Student: The target is a bacterial DNA polymerase subunit beta: MEQIQEFCQRWQVTEFALFGSVLRDDFRTDSDIDILITFSPTAKRGLTETLQMRDELQAIFNRPVDLIVKAAIERSENWLRRKNILESAQVIYAA

The starting antibody Fv is: VH: QVQLVQSGAEVKKPGASVKVSCKASGYTKGIQTVHWVRQAPGQGLEWMGYIIEIFGLAKYNEKFKGKATMTSDTSASTAYMELSSLRSDDTAVYYCARVDQDEDDDDYWGQGTTVTVSS VL: DIVMTQSPSTLSASVGDRVTITCKASQSIGNYLAWYQQKPGKAPKLLISDASTLQSGVPSRFSGSGSGTEFTLTISSLQPDDFATYFCQQEEYSPWTFGQGTKLEIK

In silico complex, binder last:
Amino acid sequence: MEQIQEFCQRWQVTEFALFGSVLRDDFRTDSDIDILITFSPTAKRGLTETLQMRDELQAIFNRPVDLIVKAAIERSENWLRRKNILESAQVIYAA
Amino acid sequence: QVQLVQSGAEVKKPGASVKVSCKASGYTKGIQTVHWVRQAPGQGLEWMGYIIEIFGLAKYNEKFKGKATMTSDTSASTAYMELSSLRSDDTAVYYCARVDQDEDDDDYWGQGTTVTVSS
Amino acid sequence: DIVMTQSPSTLSASVGDRVTITCKASQSIGNYLAWYQQKPGKAPKLLISDASTLQSGVPSRFSGSGSGTEFTLTISSLQPDDFATYFCQQEEYSPWTFGQGTKLEIK
Repeated sequence: MEQIQEFCQRWQVTEFALFGSVLRDDFRTDSDIDILITFSPTAKRGLTETLQMRDELQAIFNRPVDLIVKAAIERSENWLRRKNILESAQVIYAA
Repeated sequence: QVQLVQSGAEVKKPGASVKVSCKASGYTKGIQTVHWVRQAPGQGLEWMGYIIEIFGLAKYNEKFKGKATMTSDTSASTAYMELSSLRSDDTAVYYCARVDQDEDDDDYWGQGTTVTVSS
Repeated sequence: DIVMTQSPSTLSASVGDRVTITCKASQSIGNYLAWYQQKPGKAPKLLISDASTLQSGVPSRFSGSGSGTEFTLTISSLQPDDFATYFCQQEEYSPWTFGQGTKLEIK
């Protein structure tokens, strides 16, 4: 938790949530960690920053990370993926 | 090499609570899952649940929801289990075990913590 | 919950004997079954994972077999160190459940 809190404070992340297999019984050592983040309204983050964030999280967890920005999935036309992610996510850090 | 050391034996009265600790020594990489298993005197083993330490994310056997609370302190490499509203049938040895899902790793078990609820 | 039923509950045997312990699941668990050995006052020790995979440091006289609902632990020639209680555990469906145990006693 301390490493996640430090990460969120530094990147201006206001919510950090898990979804996918980590919440289920089929979670394995080689499973990706699926993460949904929300930025502060004042944060200015692009693709370069998001890739850096993913790489940092991969080093922390020692496994692949699928990092999704909540605003991006809320705009997705794939309504089923949007619904599944947003309804299943469990917030583990909130500013 | 990982070793798990649990807190010492506890004697409690009905209605009290107890918090058992499980400290890991030695380095492990990646995500660590700590399971809690109990064994009543002369009985078999019963899985209580697990915690994924880095997330503080606990999953409980439904039988123990409301009885057990699993937490972790990753800076201390320690997992905790608190048992509330103790009854005499909570008397058991409580084990922690680390399960690493890498194909080359074995399970690691703590030595057990005996909790006795007098009555 | 998946009920794991071991037989026999108690088994008396002599050094050198071949013994077999069985474990039945109330529904199919594929091959997601572990065998544990436990001696008095000690934590369980994992012997076999995934029904048949022998763990590091476990003597080759131990073997496991089975899939689906029926599983067997075999000790080909008992040694004095093998007198203990043995548990199977399924890991396919939460909550993960153990068999009631088989106590292996010296005859």

Tutor: All structures and outcomes here come from comparing computed models, not from measurement.

Student: The first design is H:F55I/H:Q101D, with H: and L: marking the sequentially numbered heavy and light chains, and target residues unprefixed. The parent has no reliable pose, so its contacts are unknown. Is binding predicted to drop?

Tutor: Yes, it is predicted to drop. This variant has no reliable pose either, so contacts cannot explain why.

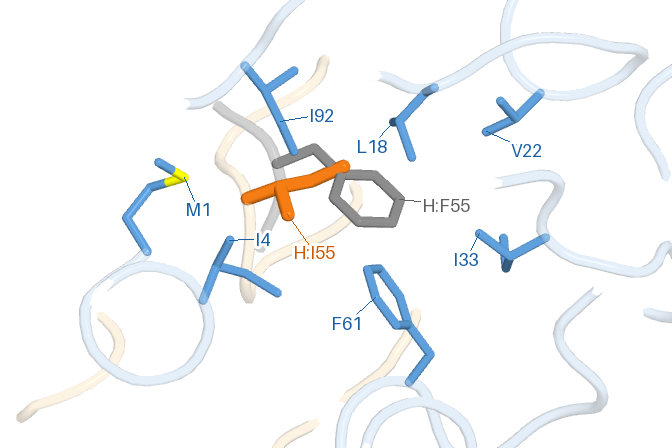
H:F55I near target I4, L18 and F61, with the old side chain gray, the new one orange and target residues blue. Dashes in these pictures mark polar contacts in a single prediction; the text follows the consensus of the predictions, so the two can differ.

Student: Does H:F55I alone, in CDR-H2, leave binding intact?

Tutor: No, it impairs predicted binding. The aromatic ring may matter, though the pose remains uncertain.

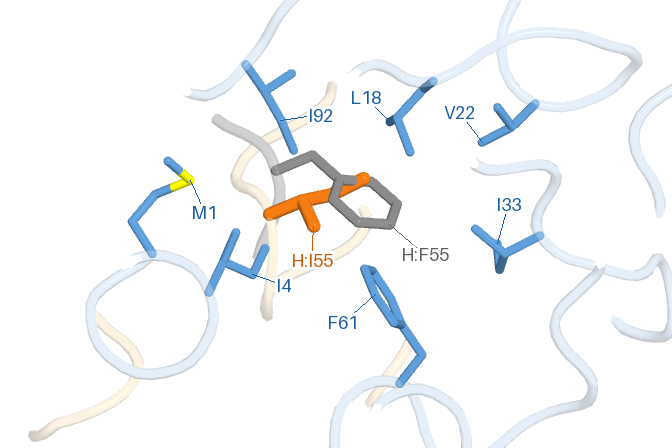
H:F55I near target L18, F61 and I92.

Student: Does the antibody bind better with H:D102S/L:S94E, in CDR-H3 and CDR-L3?

Tutor: No, it is predicted to bind worse, with no dependable structure to suggest a cause.

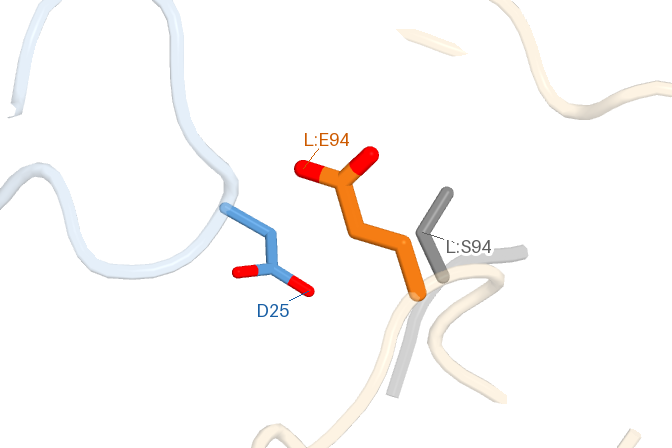
L:S94E beside target D25.

Student: Does H:F55T/H:Q101V hurt binding?

Tutor: Yes, predicted binding suffers, and the pose is unresolved. The ring is removed again, but either edit could be responsible.

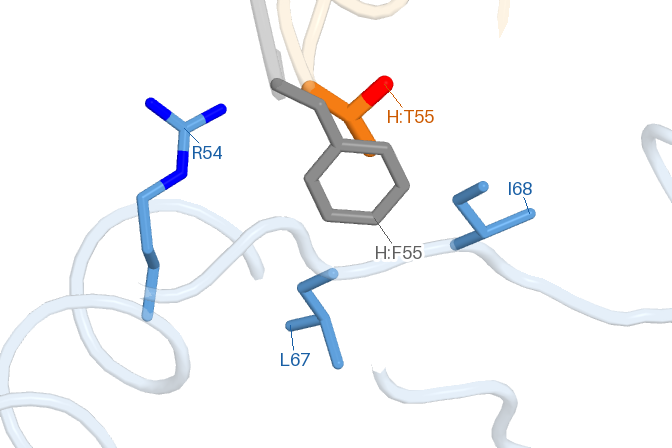
H:F55T near target R54, L67 and I68, with the parent overlaid on the variant's pose.

Student: Is H:G30L/H:I31Y, which adds bulk to CDR-H1, a stronger or weaker binder than the parent?

Tutor: A weaker one, by prediction. Its placement is too uncertain to show why.

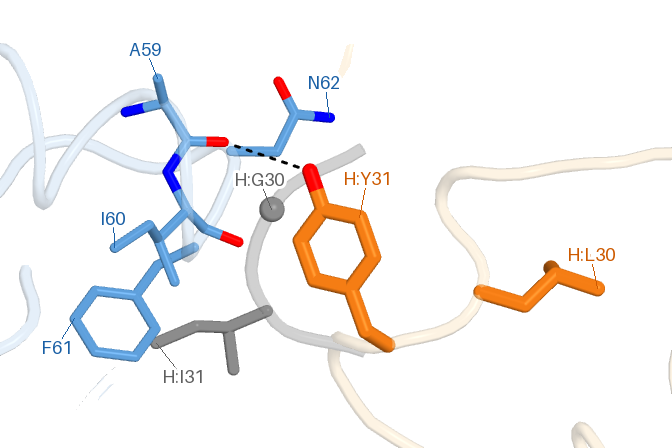
H:G30L/H:I31Y near target I60, F61 and N62, with the parent overlaid on the variant's pose.

Student: Assume H:Q101S is introduced in CDR-H3. Is binding predicted to drop?

Tutor: No, it is predicted to stay about level. A smaller polar side chain leaves the pose unsettled, and the parent stays.

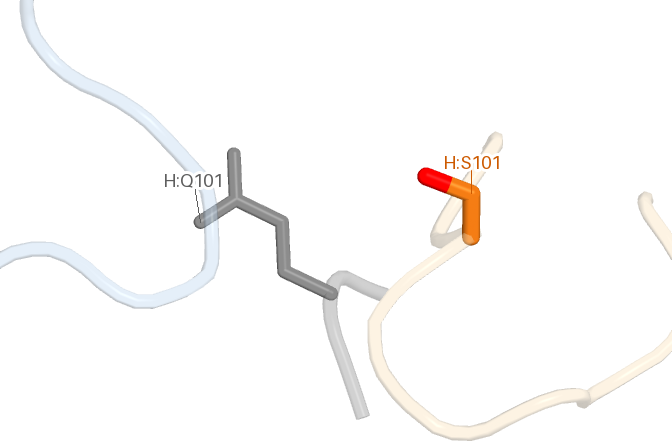
H:Q101S with the parent overlaid on the variant's pose and no target residue close enough to draw.

Student: Does L:S94D leave binding intact?

Tutor: No, it impairs modelled binding. An acid may be unwelcome here, but there are no trustworthy contacts to check.

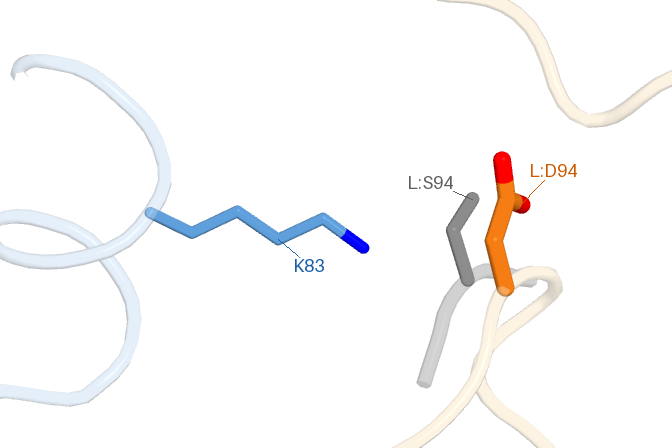
L:S94D near target K83, with the parent overlaid on the variant's pose.

Student: Is binding better with H:I31Q/H:D102H?

Tutor: No, it is predicted to be worse, again without an interpretable pose. The starting design remains the parent.

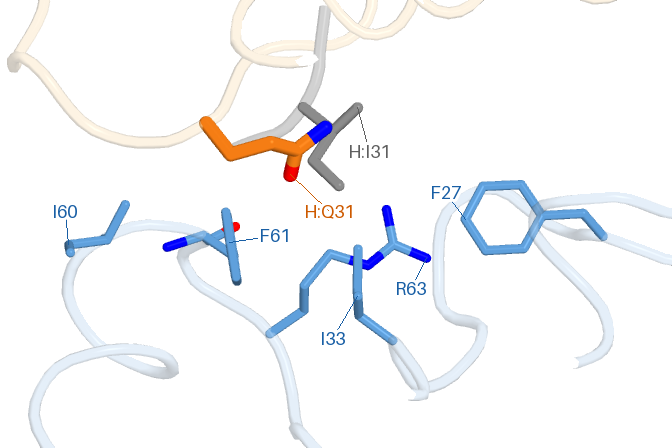
H:I31Q near target I33, I60 and F61.

Student: Does H:V99Q/H:Q101W, both in CDR-H3, hurt binding?

Tutor: No, it helps predicted binding greatly, and this becomes the parent. A definite pose emerges, with H:W101 against F27, T29, I33 and R63, while H:Q99 only grazes T29. The broad indole probably anchors the loop on nonpolar side chains and the arginine, although neither edit is tested alone.

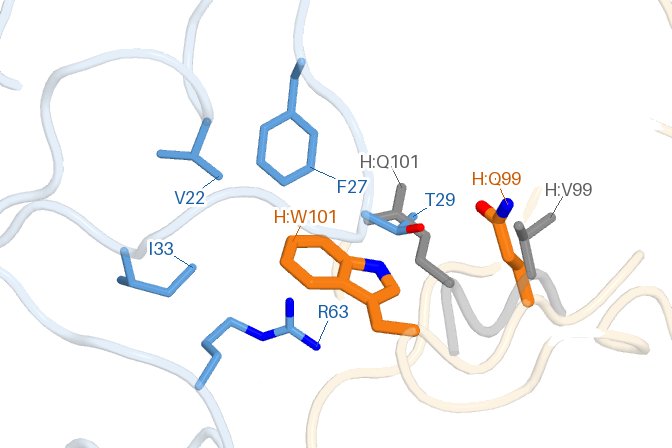
H:V99Q/H:Q101W near target F27, T29, I33 and R63, with the parent overlaid on the variant's pose.

Student: Next is H:T28R/H:D102W. H:T28 has no steady contact, while H:D102 rests on N62, hydrogen-bonds to it and forms a salt bridge with R63. Stronger or weaker?

Tutor: Far weaker in the prediction, and the pose becomes uncertain. Losing the acid's polar contacts is a plausible cause, though the added arginine may contribute.

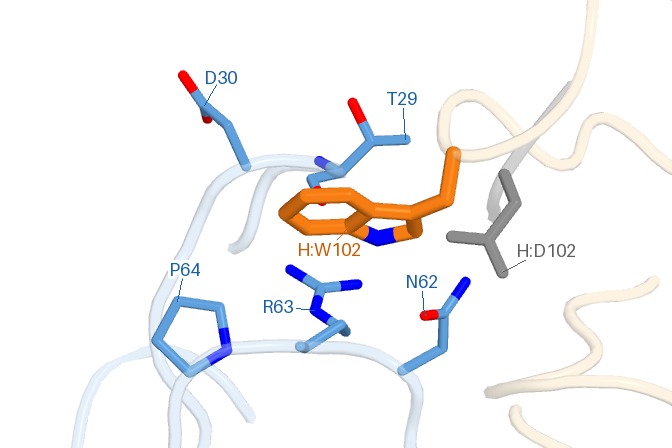
H:D102W near target D30, N62 and R63.

Student: Suppose H:I52F/H:F55M is introduced. H:I52 just brushes V22 and F27, while H:F55 nestles among I4, L18, I33, F61 and I92. Is binding predicted to drop?

Tutor: Yes, sharply, and no reliable pose remains. Flexible methionine may fill that hydrophobic patch less well than a ring, or the larger H:F52 may crowd the interface.

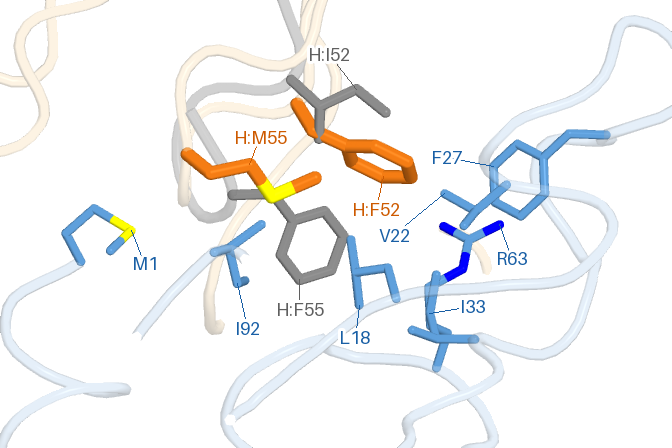
H:I52F/H:F55M near target L18, V22, F27 and I92.

Student: H:W101 lies against F27, T29, I33 and R63, and L:S94 against D25. Does H:W101N/L:S94A leave binding intact?

Tutor: No, it severely impairs predicted binding. H:N101 hydrogen-bonds to the backbone of F61 and N62, and L:A94 still touches D25, but H:D102 loses its packing on N62 and its salt bridge with R63. Added contacts from H:I31, H:I52 and H:F55 apparently cannot replace those and the indole's broad surface.

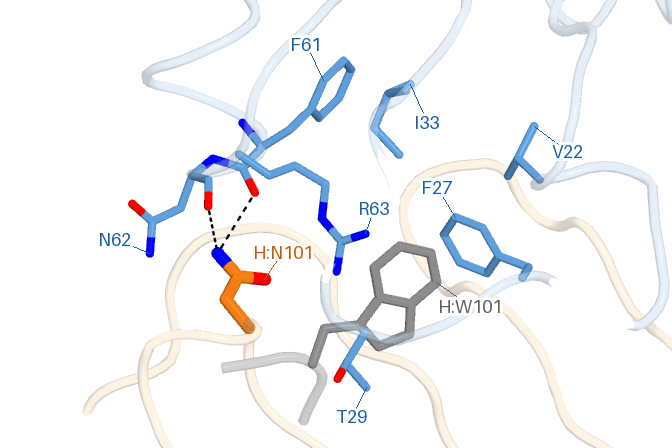
H:W101N near target F27, F61, N62 and R63.

Student: H:L57, in CDR-H2, touches L23. Does the antibody bind better with H:L57I?

Tutor: No, it is predicted to bind far worse. H:I57 meets I92 instead of L23, and H:F55 picks up V22. Both isomers are hydrophobic, so shape probably matters: branching nearer the backbone may spoil the fit against L23.

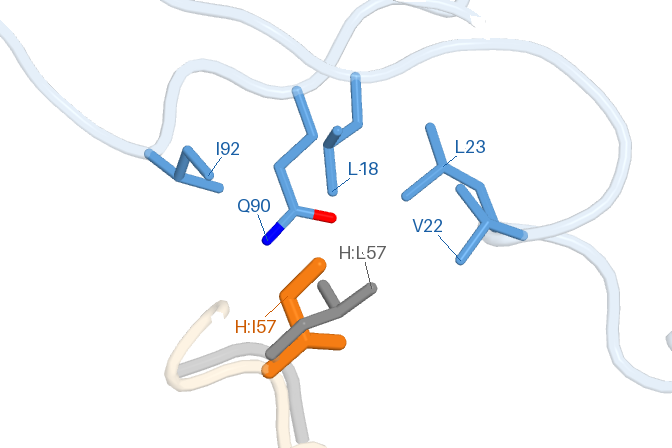
H:L57I near target V22, L23 and I92.

Student: H:I31 sits against I33 and F61. Does H:I31L hurt binding?

Tutor: Yes, modelled binding falls steeply, and the pose is no longer dependable. This position may need a side chain that branches at the beta carbon, which leucine does not.

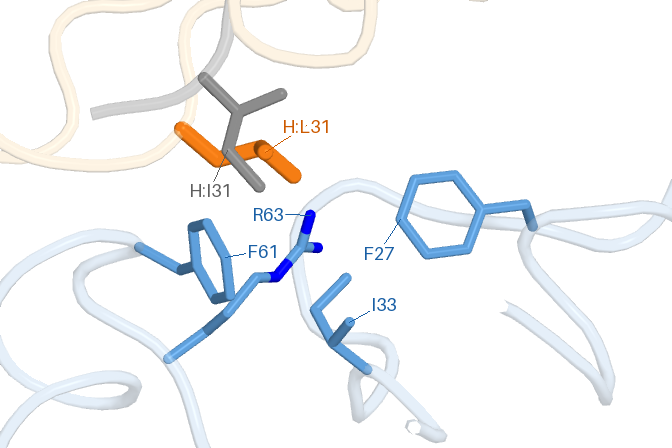
H:I31L near target F27, I33 and F61.

Student: In CDR-L3, L:E92 forms a salt bridge with R28, and L:S94 touches D25. Is L:E92D/L:S94A stronger or weaker than the parent?

Tutor: It is predicted to be stronger, and both edits carry forward. L:D92 keeps the salt bridge and adds a backbone hydrogen bond to R28. L:A94 stays against D25, their backbones now hydrogen-bonded, and L:Y93 gains contact with D25 and D26. The smaller side chains may let the loop settle closer, though the credit cannot be divided.

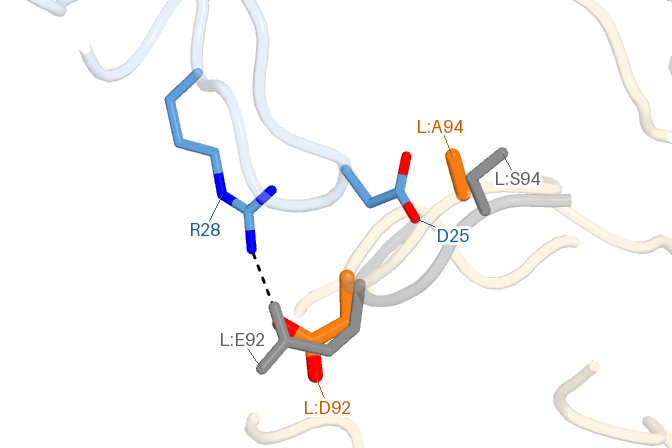
L:E92D/L:S94A beside target D25 and R28.

Student: Assume H:I31V is introduced, where the isoleucine still touches I33 and F61. Is binding predicted to drop?

Tutor: No, it is predicted to rise, making this the parent. H:V31 meets I60 and F61, H:I54 gains Q3, and H:W101 gains F61 and a backbone hydrogen bond to N62. In exchange, H:F55 leaves I4, H:W101 leaves T29, and H:D102 loses its hydrogen bond to N62. Valine keeps the beta branch with less bulk, which perhaps lets neighboring loops reseat.

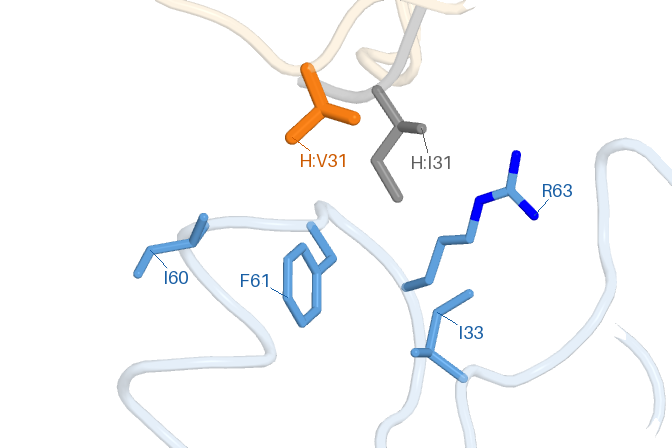
H:I31V near target I33, I60 and F61.

Student: H:L57 touches L23, while H:W101 contacts F27, I33, F61, N62 and R63. Does H:L57K/H:W101M leave binding intact?

Tutor: No, predicted binding is far poorer, with no credible pose. A charge beside nonpolar L23 and the loss of the indole could each be costly.

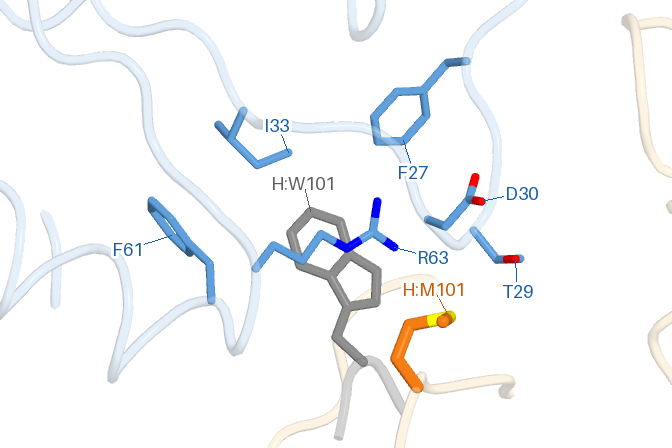
H:W101M near target F27, I33, F61 and R63, with the variant overlaid on the parent's pose.

Student: H:I54 packs against Q3, I4 and F61, and its backbone hydrogen-bonds to that of M1. L:Y32, in CDR-L1, lies against R28 and D30, hydrogen-bonding to the latter. Is binding better with H:I54F/L:Y32N?

Tutor: No, it is predicted to be much worse, and the placement becomes unclear. Phenylalanine may be too bulky, or asparagine too short to replace tyrosine's contacts.

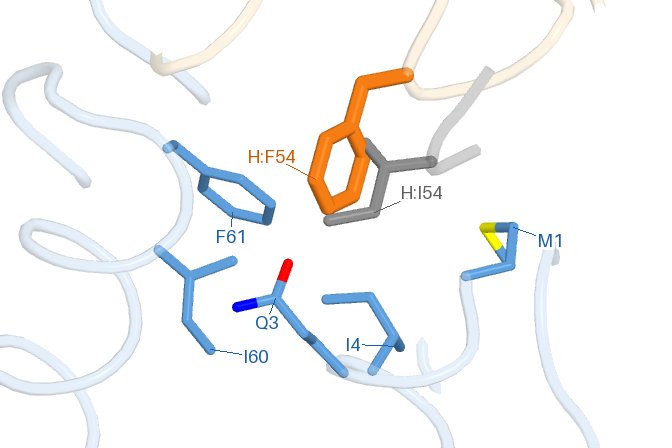
H:I54F near target M1, Q3, I4 and F61.

Student: Which design is best overall?

Tutor: The one carrying H:I31V/H:V99Q/H:Q101W/L:E92D/L:S94A, which has a confidently modelled interface and is predicted to bind far better than the start: VH: QVQLVQSGAEVKKPGASVKVSCKASGYTKGVQTVHWVRQAPGQGLEWMGYIIEIFGLAKYNEKFKGKATMTSDTSASTAYMELSSLRSDDTAVYYCARQDWDEDDDDYWGQGTTVTVSS VL: DIVMTQSPSTLSASVGDRVTITCKASQSIGNYLAWYQQKPGKAPKLLISDASTLQSGVPSRFSGSGSGTEFTLTISSLQPDDFATYFCQQEDYAPWTFGQGTKLEIK

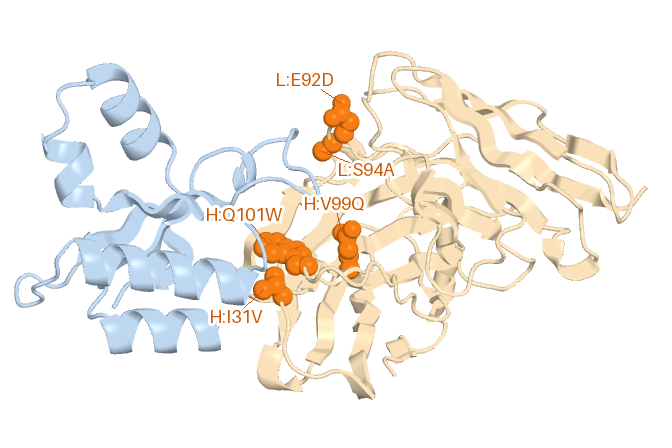
The final complex, with the target pale blue, the binder pale orange and side chains that differ from the start as orange spheres.

Student: What does this target want from a binder?

Tutor: The predictions favor well-fitted hydrophobic side chains on the heavy chain. Two are aromatic: H:W101 against F27, I33, F61 and R63, and H:F55 against L18, F61 and I92. Around them sit the small, beta-branched H:V31 on I60 and F61, H:I54 on Q3, I4 and F61, and H:L57 on L23.

Along the target's charged loop, they favor complementary charges and close backbone contact. L:D92 pairs with R28 and H:K59 with D25, L:Y32 hydrogen-bonds to D30, L:Y93 covers D25 and D26, and the small L:A94 meets the backbone of D25.

They argue against replacing either heavy-chain aromatic, placing an acid at L:94 beside D25, or treating leucine and isoleucine as interchangeable at H:31 and H:57. Replacing H:D102 or L:Y32, or enlarging H:I52 or H:I54, also looks unfavorable, though that evidence comes only from paired edits.